Binder mutations at the surface of ribosomal protein bL9

The surface this binder covers has two parts: a patch of aromatic side chains bordered by lysines, and a more polar stretch carrying both acidic and basic groups. It belongs to the target, large ribosomal subunit protein bL9 from Alphaproteobacteria.

Target sequence: MKVILTTNIKKLGKVGDLVQVKDGFARNYLLPKKMALRNTQNNIEHFEKIKDEIQEKENKRKENALNLIETLKKTKIEFKKESDEKKQLYGSVSKKEIQLFLEEKEIKLLSDDIKILEPIRSLGEHIIEVNPYEGINEKIKVFVKKN

Starting binder, a 94-residue minibinder: SESGLTPEQRILLRNLRILQDGYEEYLENPEIVESGGYSEEEIKEFFEDLGDNEATLAKVYSMSDAEFEAYVEANPSLFEELENKIEDFYILLQ

A model of the two together, with the target as the first chain:
Amino acid sequence: MKVILTTNIKKLGKVGDLVQVKDGFARNYLLPKKMALRNTQNNIEHFEKIKDEIQEKENKRKENALNLIETLKKTKIEFKKESDEKKQLYGSVSKKEIQLFLEEKEIKLLSDDIKILEPIRSLGEHIIEVNPYEGINEKIKVFVKKN
Amino acid sequence: SESGLTPEQRILLRNLRILQDGYEEYLENPEIVESGGYSEEEIKEFFEDLGDNEATLAKVYSMSDAEFEAYVEANPSLFEELENKIEDFYILLQ
Repeated sequence: MKVILTTNIKKLGKVGDLVQVKDGFARNYLLPKKMALRNTQNNIEHFEKIKDEIQEKENKRKENALNLIETLKKTKIEFKKESDEKKQLYGSVSKKEIQLFLEEKEIKLLSDDIKILEPIRSLGEHIIEVNPYEGINEKIKVFVKKN
Repeated sequence: SESGLTPEQRILLRNLRILQDGYEEYLENPEIVESGGYSEEEIKEFFEDLGDNEATLAKVYSMSDAEFEAYVEANPSLFEELENKIEDFYILLQ
């Protein structure tokens, strides 16, 4: 099914894009949630009438993502973990743990916006990547200390 | 008092059940999950992350409308996270 996006969706497209999607995705998610319109002439005309308003909403989402990145750069992400004699953790630091740490600091970042580049399984400094908005990626430091 | 779910809650419940069905399918046979451009490692990572929600998805699958409404309203951050997992599931399987 071809649909016209009415919001930016990471890994799919931008507002106004005509995209081909599976019918289940359109019928169960995109169309009912008003994140896309069926590719009809009436919907094209309707989209043209409201596209400036939709684009301004996306610009605000982008600004919020940039502000989040600036806040993250000022935030020290630090975990205290048990380790062996070789400074290896008994498990790893997960995306969920990072999300929960940030949530305690009143920073809202979903685990899906976090990419752990290399498994965090040792004491010391690690790098993660955050992608809170399409095209906005930043590398952030995570520190692991021994209890 | 409302006797049923809002349209938004109905959509969410339906997609959570679809997500749970997809999760169980992956566990039974990982090789049959097809993706439009995602690697086996990316698919595996998605479903491994989704495993952290296994108990929640199983619980939600059999909830009544009233139980689900109360559960969503009490746990807004959890269901915002699950909404994003639903979206990623659909994108992954394109």

The binder's fourth helix runs across both parts, from the target's Phe25 and Tyr29 to its Ser111 and Asp112, while the first helix meets target Asn28, Pro32 and Lys33. All structures and binding effects here, however plausible, are computed predictions and not measurements. Mutations are always in the binder, and each mutant is built on and compared with the running best, initially the starting design.

Q: Is E45G/D49H/Y90I predicted to make the binder–target association less stable?

A: Yes, far less stable, and no reliable bound structure emerges. Binder Glu45 and Asp49, in the second helix, have no lasting target contacts, whereas Tyr90 in the fourth lies against target Phe25 and Tyr29. Losing that ring is a plausible cause, though the three mutations are not separated.

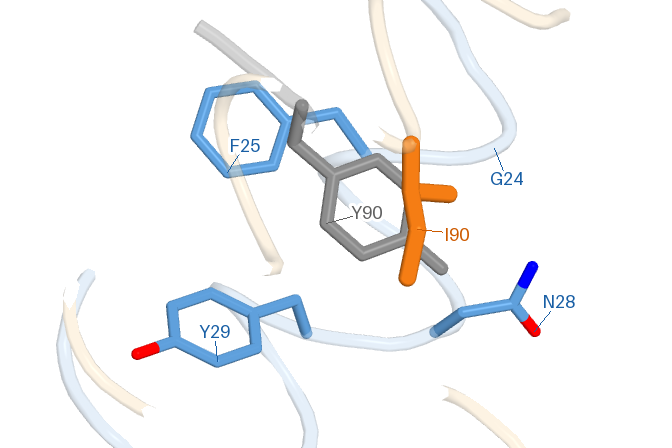
Y90I near target Phe25, Asn28 and Tyr29, with the old side chain gray, the new one orange and target residues blue. Here and below, any dashes link polar atoms that lie close in one sampled model; the text counts only contacts that most of the models share.

Q: Does I86W/E87W leave predicted binding unchanged?

A: No, it falls sharply. Binder Ile86 and Glu87 both rest on target Tyr29, and Glu87 also hydrogen-bonds to it and touches target Ile9. Two tryptophans may be too bulky here, but the mutant has no dependable pose to confirm this.

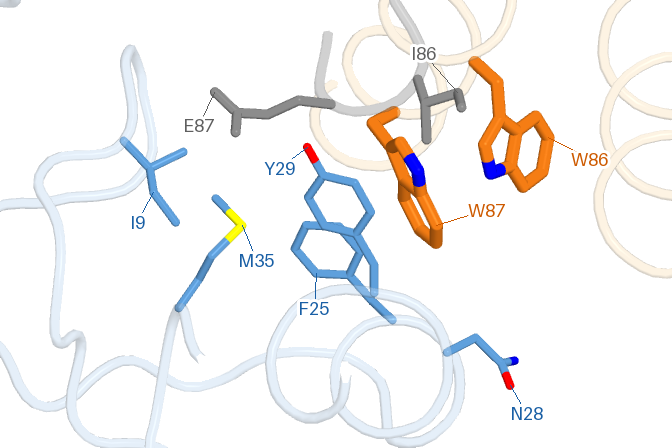
I86W/E87W beside target Ile9, Phe25 and Tyr29.

Q: Which better describes the modelled E80M/E81A mutant: a stronger binder than the running best, or a weaker one?

A: Neither; it is predicted to bind about equally. The binder gives up salt bridges from Glu80 to target Lys108 and from Glu81 to target Lys96, plus a hydrogen bond to target Ser111. Neither replacement makes a lasting contact, suggesting that these interactions contribute little in the starting design.

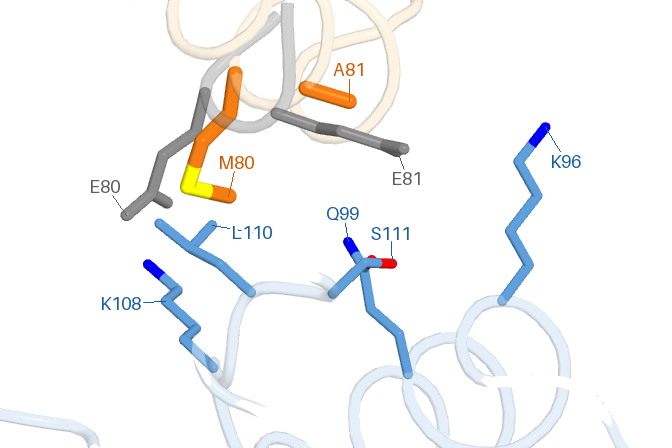
E80M/E81A near target Lys96, Lys108 and Ser111.

Q: Does E83D/N84Q destabilize the predicted association?

A: No, it becomes far more stable. The shorter binder Asp83 keeps the salt bridge to target Lys33 and adds a hydrogen bond to target Tyr29. The longer Gln84 settles against target Leu110 and Asp112, which Asn84 only grazes. Elsewhere, binder Glu81 gains contact with target Gln99 and binder Ile91 with target Lys11, while binder Glu87 leaves target Ile9. Better-matched side-chain lengths may explain the gain, though neither mutation can be credited alone. This mutant becomes the running best.

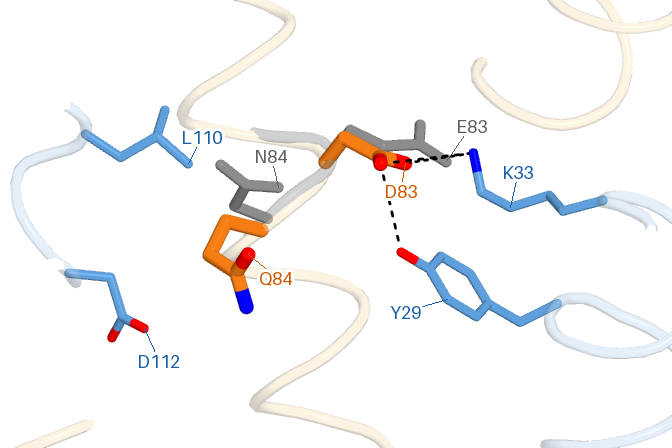
E83D/N84Q with target Tyr29, Lys33, Leu110 and Asp112.

Q: Is computed binding unchanged by E81D/I91Y?

A: No, it drops steeply, leaving no credible pose. In the running best, binder Glu81 lies along target Gln99, Leu110 and Ser111, hydrogen-bonding to the serine, and binder Ile91 sits against target Lys11 and Phe25. Aspartate shortens the first side chain, and tyrosine may crowd the second site.

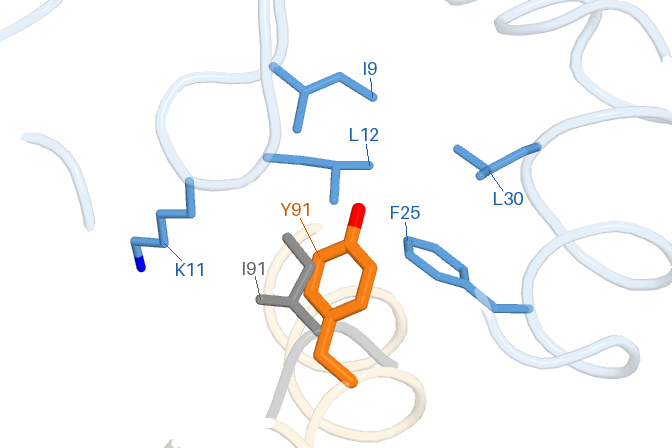
I91Y among target Ile9, Lys11 and Phe25.

Q: Is I11E/E80M expected to bind more strongly than the running best, or more weakly?

A: Much more weakly, with no convincing complex modelled. Binder Ile11, in the first helix, covers target Pro32 and Lys33. Since E80M was tolerated earlier, in another combination, suspicion falls on putting a charged glutamate against the nonpolar proline ring.

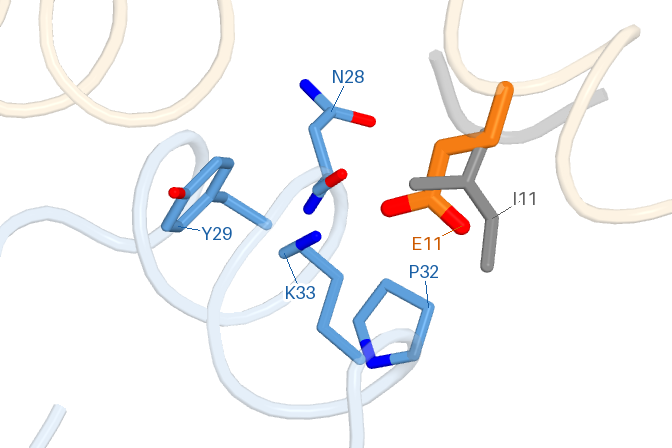
I11E facing target Pro32 and Lys33.

Q: Does Y90F/Q94R make the modelled association less stable?

A: Yes, much less, and the binder's placement becomes uncertain. Phenylalanine keeps the ring that meets target Phe25 and Tyr29 but lacks the hydroxyl. The binder's terminal Gln94 nestles against target Val21, Lys22 and Phe25 and hydrogen-bonds to the Lys22 backbone. Arginine would bring positive charge beside that lysine, but either mutation could be responsible.

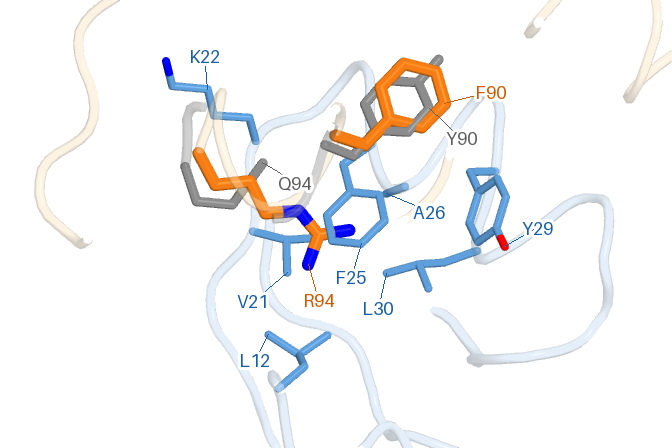
Y90F/Q94R near target Val21, Lys22, Phe25 and Tyr29.

Q: Does E80L/Y90R leave the binding prediction unchanged?

A: No, predicted binding goes down heavily, and no trustworthy pose remains. Leucine removes the bridge to target Lys108, which has seemed dispensable. The likelier problem is exchanging binder Tyr90 for a flexible, charged side chain against the target's Phe25 and Tyr29 rings.

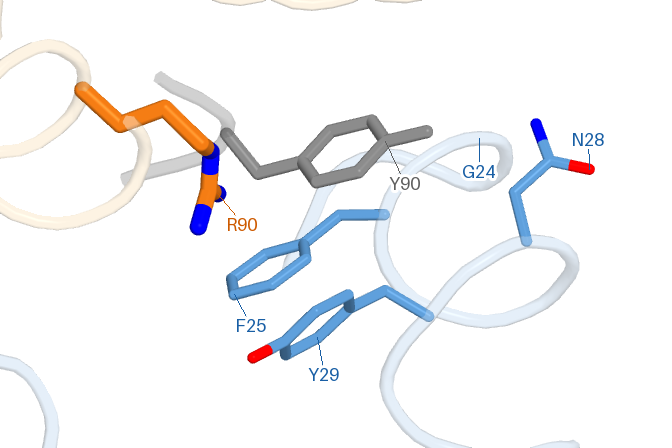
Y90R beside target Phe25 and Tyr29.

Q: Is E80A/E81D a stronger or a weaker predicted binder than the running best?

A: Neither; the two are roughly equivalent. Binder Ala80 loses target Lys108, but Asp81 pairs with target Lys96 and hydrogen-bonds to target Gln99 and the Ser111 backbone. Binder Lys85 gains a salt bridge to target Asp112 as binder Gln84 loses contact with it. Aspartate can therefore serve at position 81, which points toward I91Y as the trouble in E81D/I91Y.

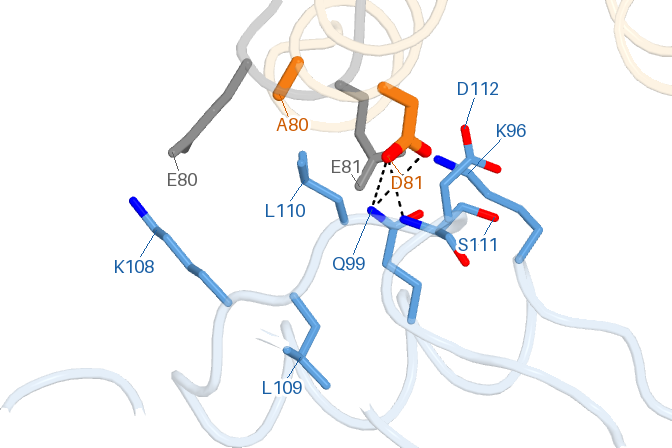
E80A/E81D with target Lys96, Gln99, Lys108 and Ser111.

Q: Is the association predicted to be less stable with E81R/D88E/Q94K?

A: Yes, by a wide margin, with no well-defined complex. Binder position 81 reverses its charge beside target Gln99 and Ser111, and position 94 turns positive beside target Lys22. Binder Asp88 pairs with target Lys11 but also lies near the like-charged target Asp112, and glutamate keeps that charge. Any of these could contribute.

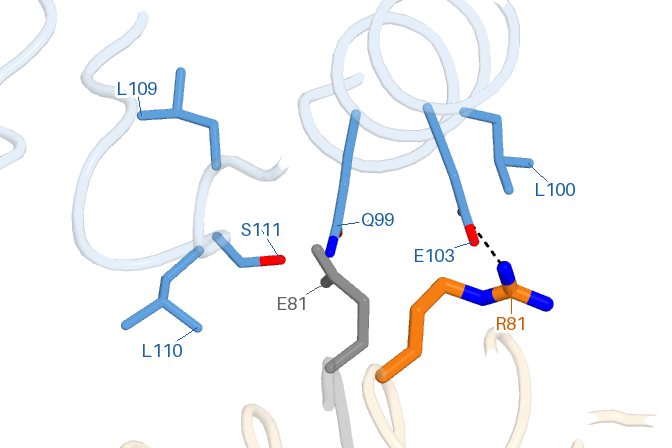
E81R near target Gln99, Leu110 and Ser111.

Q: Does E87L/D88A leave modelled binding unchanged?

A: Yes, essentially unchanged. Binder Leu87 trades a hydrogen bond to target Tyr29 for nonpolar contact spanning target Ile9, Phe25 and Tyr29. Ala88 gives up both the attraction to target Lys11 and the repulsion from target Asp112, while binder Gln84 gains hydrogen bonds to the Asp112 backbone and to target Asp113. Gains and losses appear to cancel, so the running best stays.

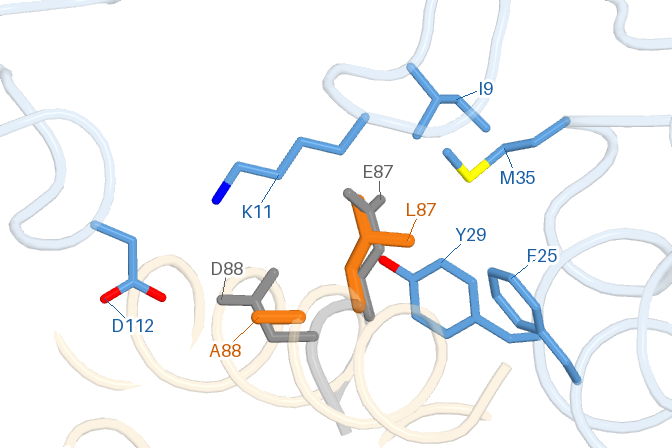
E87L/D88A with target Ile9, Lys11, Phe25, Tyr29 and Asp112.

Q: Compared with the running best, is E81W/D83F/L93K a stronger or a weaker binder in the prediction?

A: A far weaker one. Binder Trp81 merely brushes target Ser111 and Asp112, without glutamate's hydrogen bonds. Phe83 touches target Tyr29 and Lys33 but cannot form aspartate's polar links to them. Lys93 keeps its backbone hydrogen bond to target Lys22. Binder Ile18 and Gln84 lose target Asn28 and Leu110 respectively, and new contacts with target Lys11 and Lys33 apparently fail to compensate.

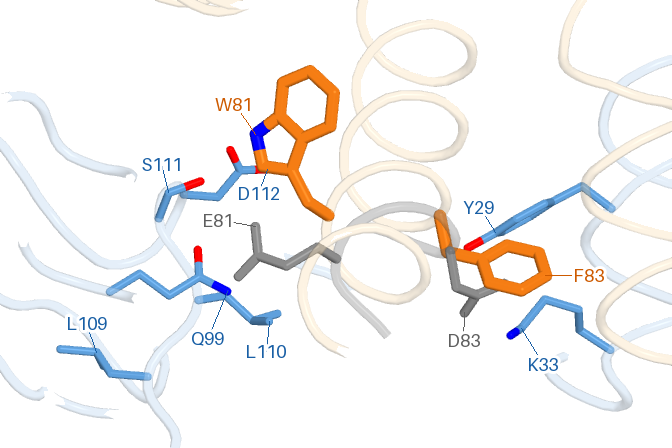
E81W/D83F near target Tyr29, Lys33, Ser111 and Asp112.

Q: Does I11L/N15V/E80K make the computed association less stable?

A: Yes, greatly, and the binder finds no reliable position. Leucine reshapes the side chain covering target Pro32 and Lys33. Valine cannot reproduce the hydrogen bond from binder Asn15 to the backbone of target Asn28, and binder Lys80 brings like charge toward target Lys108. Their individual effects are unresolved.

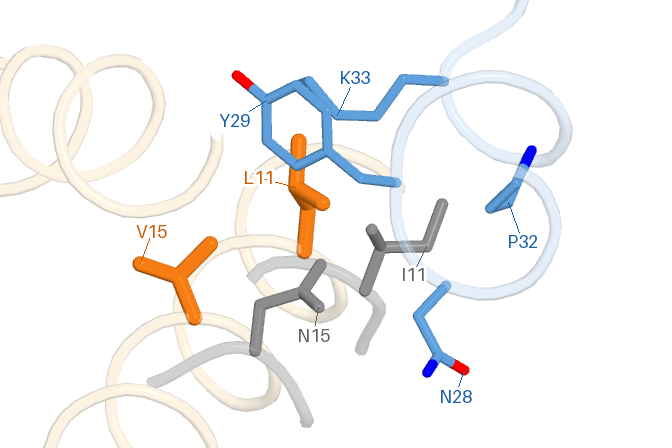
I11L/N15V facing target Asn28, Pro32 and Lys33.

Q: Is binding expected to stay unchanged with I18N/E81M/Y90K?

A: No, it declines sharply, without a credible bound structure. Binder Ile18, which rests on target Asn28, turns polar, and Met81 lacks the carboxylate that engages target Ser111. Lys90 removes the ring from target Phe25 and Tyr29. Every mutant so far that replaces binder Tyr90 fares badly, though each carries other mutations.

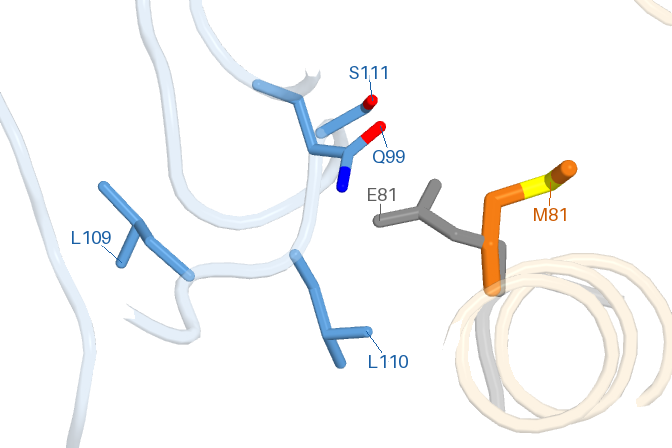
E81M beside target Gln99, Leu110 and Ser111.

Q: Which better describes D83S/E87H: a stronger predicted binder than the running best, or a weaker one?

A: A much weaker one. Binder His87 still touches and hydrogen-bonds to target Tyr29, but Ser83 holds neither Tyr29 nor target Lys33. Binder Glu81 also loses contact with target Gln99, Leu110 and the Ser111 backbone. This suggests that Asp83 helps seat the whole helix, although histidine may share the blame.

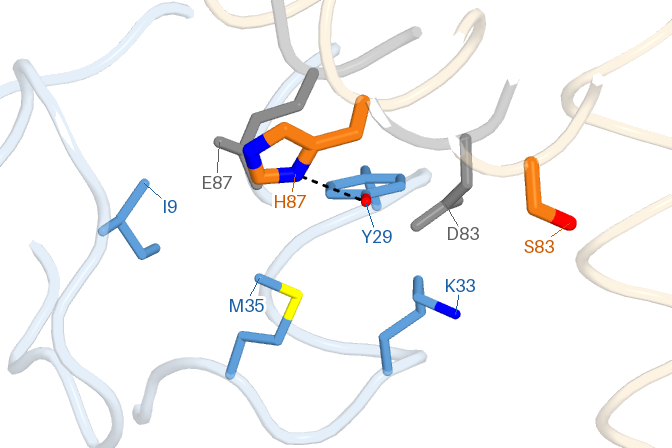
D83S/E87H with target Tyr29 and Lys33.

Q: Is I11V/I32A/E87L predicted to destabilize the association?

A: No, stability is about the same. Binder Val11 keeps target Pro32 while losing Lys33, and position 32, in a binder loop, has no lasting target contact either way. Binder Leu87 again spreads over target Ile9, Phe25 and Tyr29. These nonpolar replacements seem acceptable but are not carried forward.

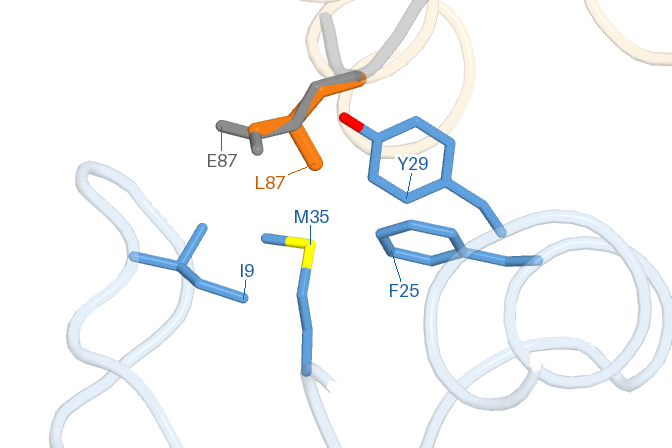
E87L against target Ile9, Phe25 and Tyr29.

Q: Does S77T/E81F/L93M leave predicted binding where it is?

A: No, it goes far down. Binder Thr77 touches target Leu100 and Glu103 but loses serine's hydrogen bond to the latter. Phe81 leans on target Lys96 and Ser111 without hydrogen bonds, and Met93 keeps the backbone link to target Lys22. Binder Asp83 loses its hydrogen bond to target Tyr29, and binder Gln84 leaves target Leu110, while new contacts form with target Lys11. Since alanine at 81 was tolerated in the starting design, bulk may be the problem more than the missing acid.

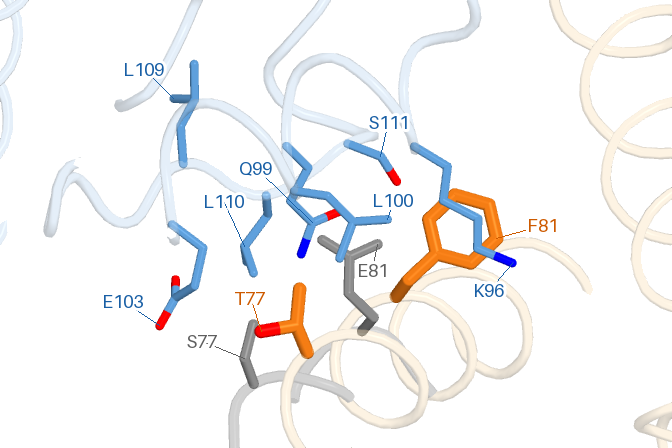
S77T/E81F near target Lys96, Leu100, Glu103 and Ser111.

Q: Is E24Q/D88N/L93Q modelled as a stronger binder than the running best, or a weaker one?

A: A stronger one. Binder Asn88 gives up the salt bridge to target Lys11 but replaces the repulsion from target Asp112 with a hydrogen bond. Gln24, in the binder's first helix, makes no lasting target contact, and Gln93 preserves the backbone bond to target Lys22. The neutral amide at 88 is the most evident explanation, though it is not tested alone. This mutant becomes the running best.

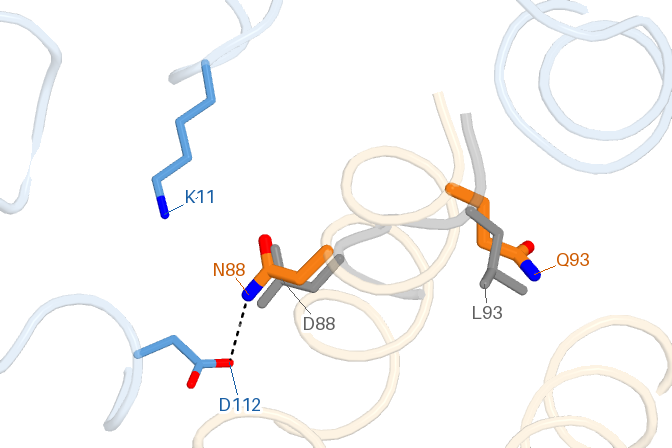
D88N/L93Q, with target Lys11 and Asp112 drawn.

The best design overall carries E24Q/E83D/N84Q/D88N/L93Q. It has a confidently modelled interface and is predicted to bind far better than the starting design.

Final binder: SESGLTPEQRILLRNLRILQDGYQEYLENPEIVESGGYSEEEIKEFFEDLGDNEATLAKVYSMSDAEFEAYVEANPSLFEELDQKIENFYILQQ

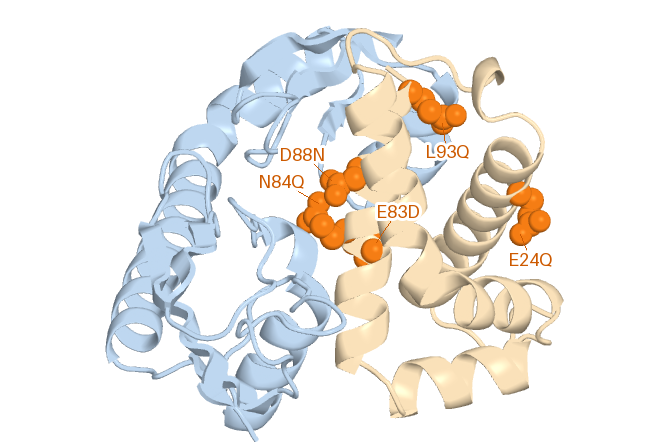
The whole final complex, with the target pale blue, the binder pale orange and side chains that differ from the start as orange spheres.

What this target wants, as far as these combined mutations show, is nonpolar cover for its aromatic patch and well-fitted polar groups around it. Against target Phe25 and Tyr29, the predictions favor keeping binder Ile86, Tyr90 and Ile91, with glutamate or leucine at 87. They favor a short acid at binder position 83 linking target Tyr29 and Lys33, glutamine at 84 reaching target Leu110, and a neutral amide at 88 beside target Asp112.

At the edges, the predictions favor binder Gln94 by target Lys22, isoleucine or valine at 11 over target Pro32, and retaining binder Asn15 and Ile18 by target Asn28 and binder Ser77 by target Glu103. Binder position 81 accepts either acid, and position 80 need not be acidic. The changes to avoid, all seen only in combinations, are large aromatics at binder positions 81, 83, 86, 87 and 91, replacement of Tyr90, charge at 11 and positive charge at 94.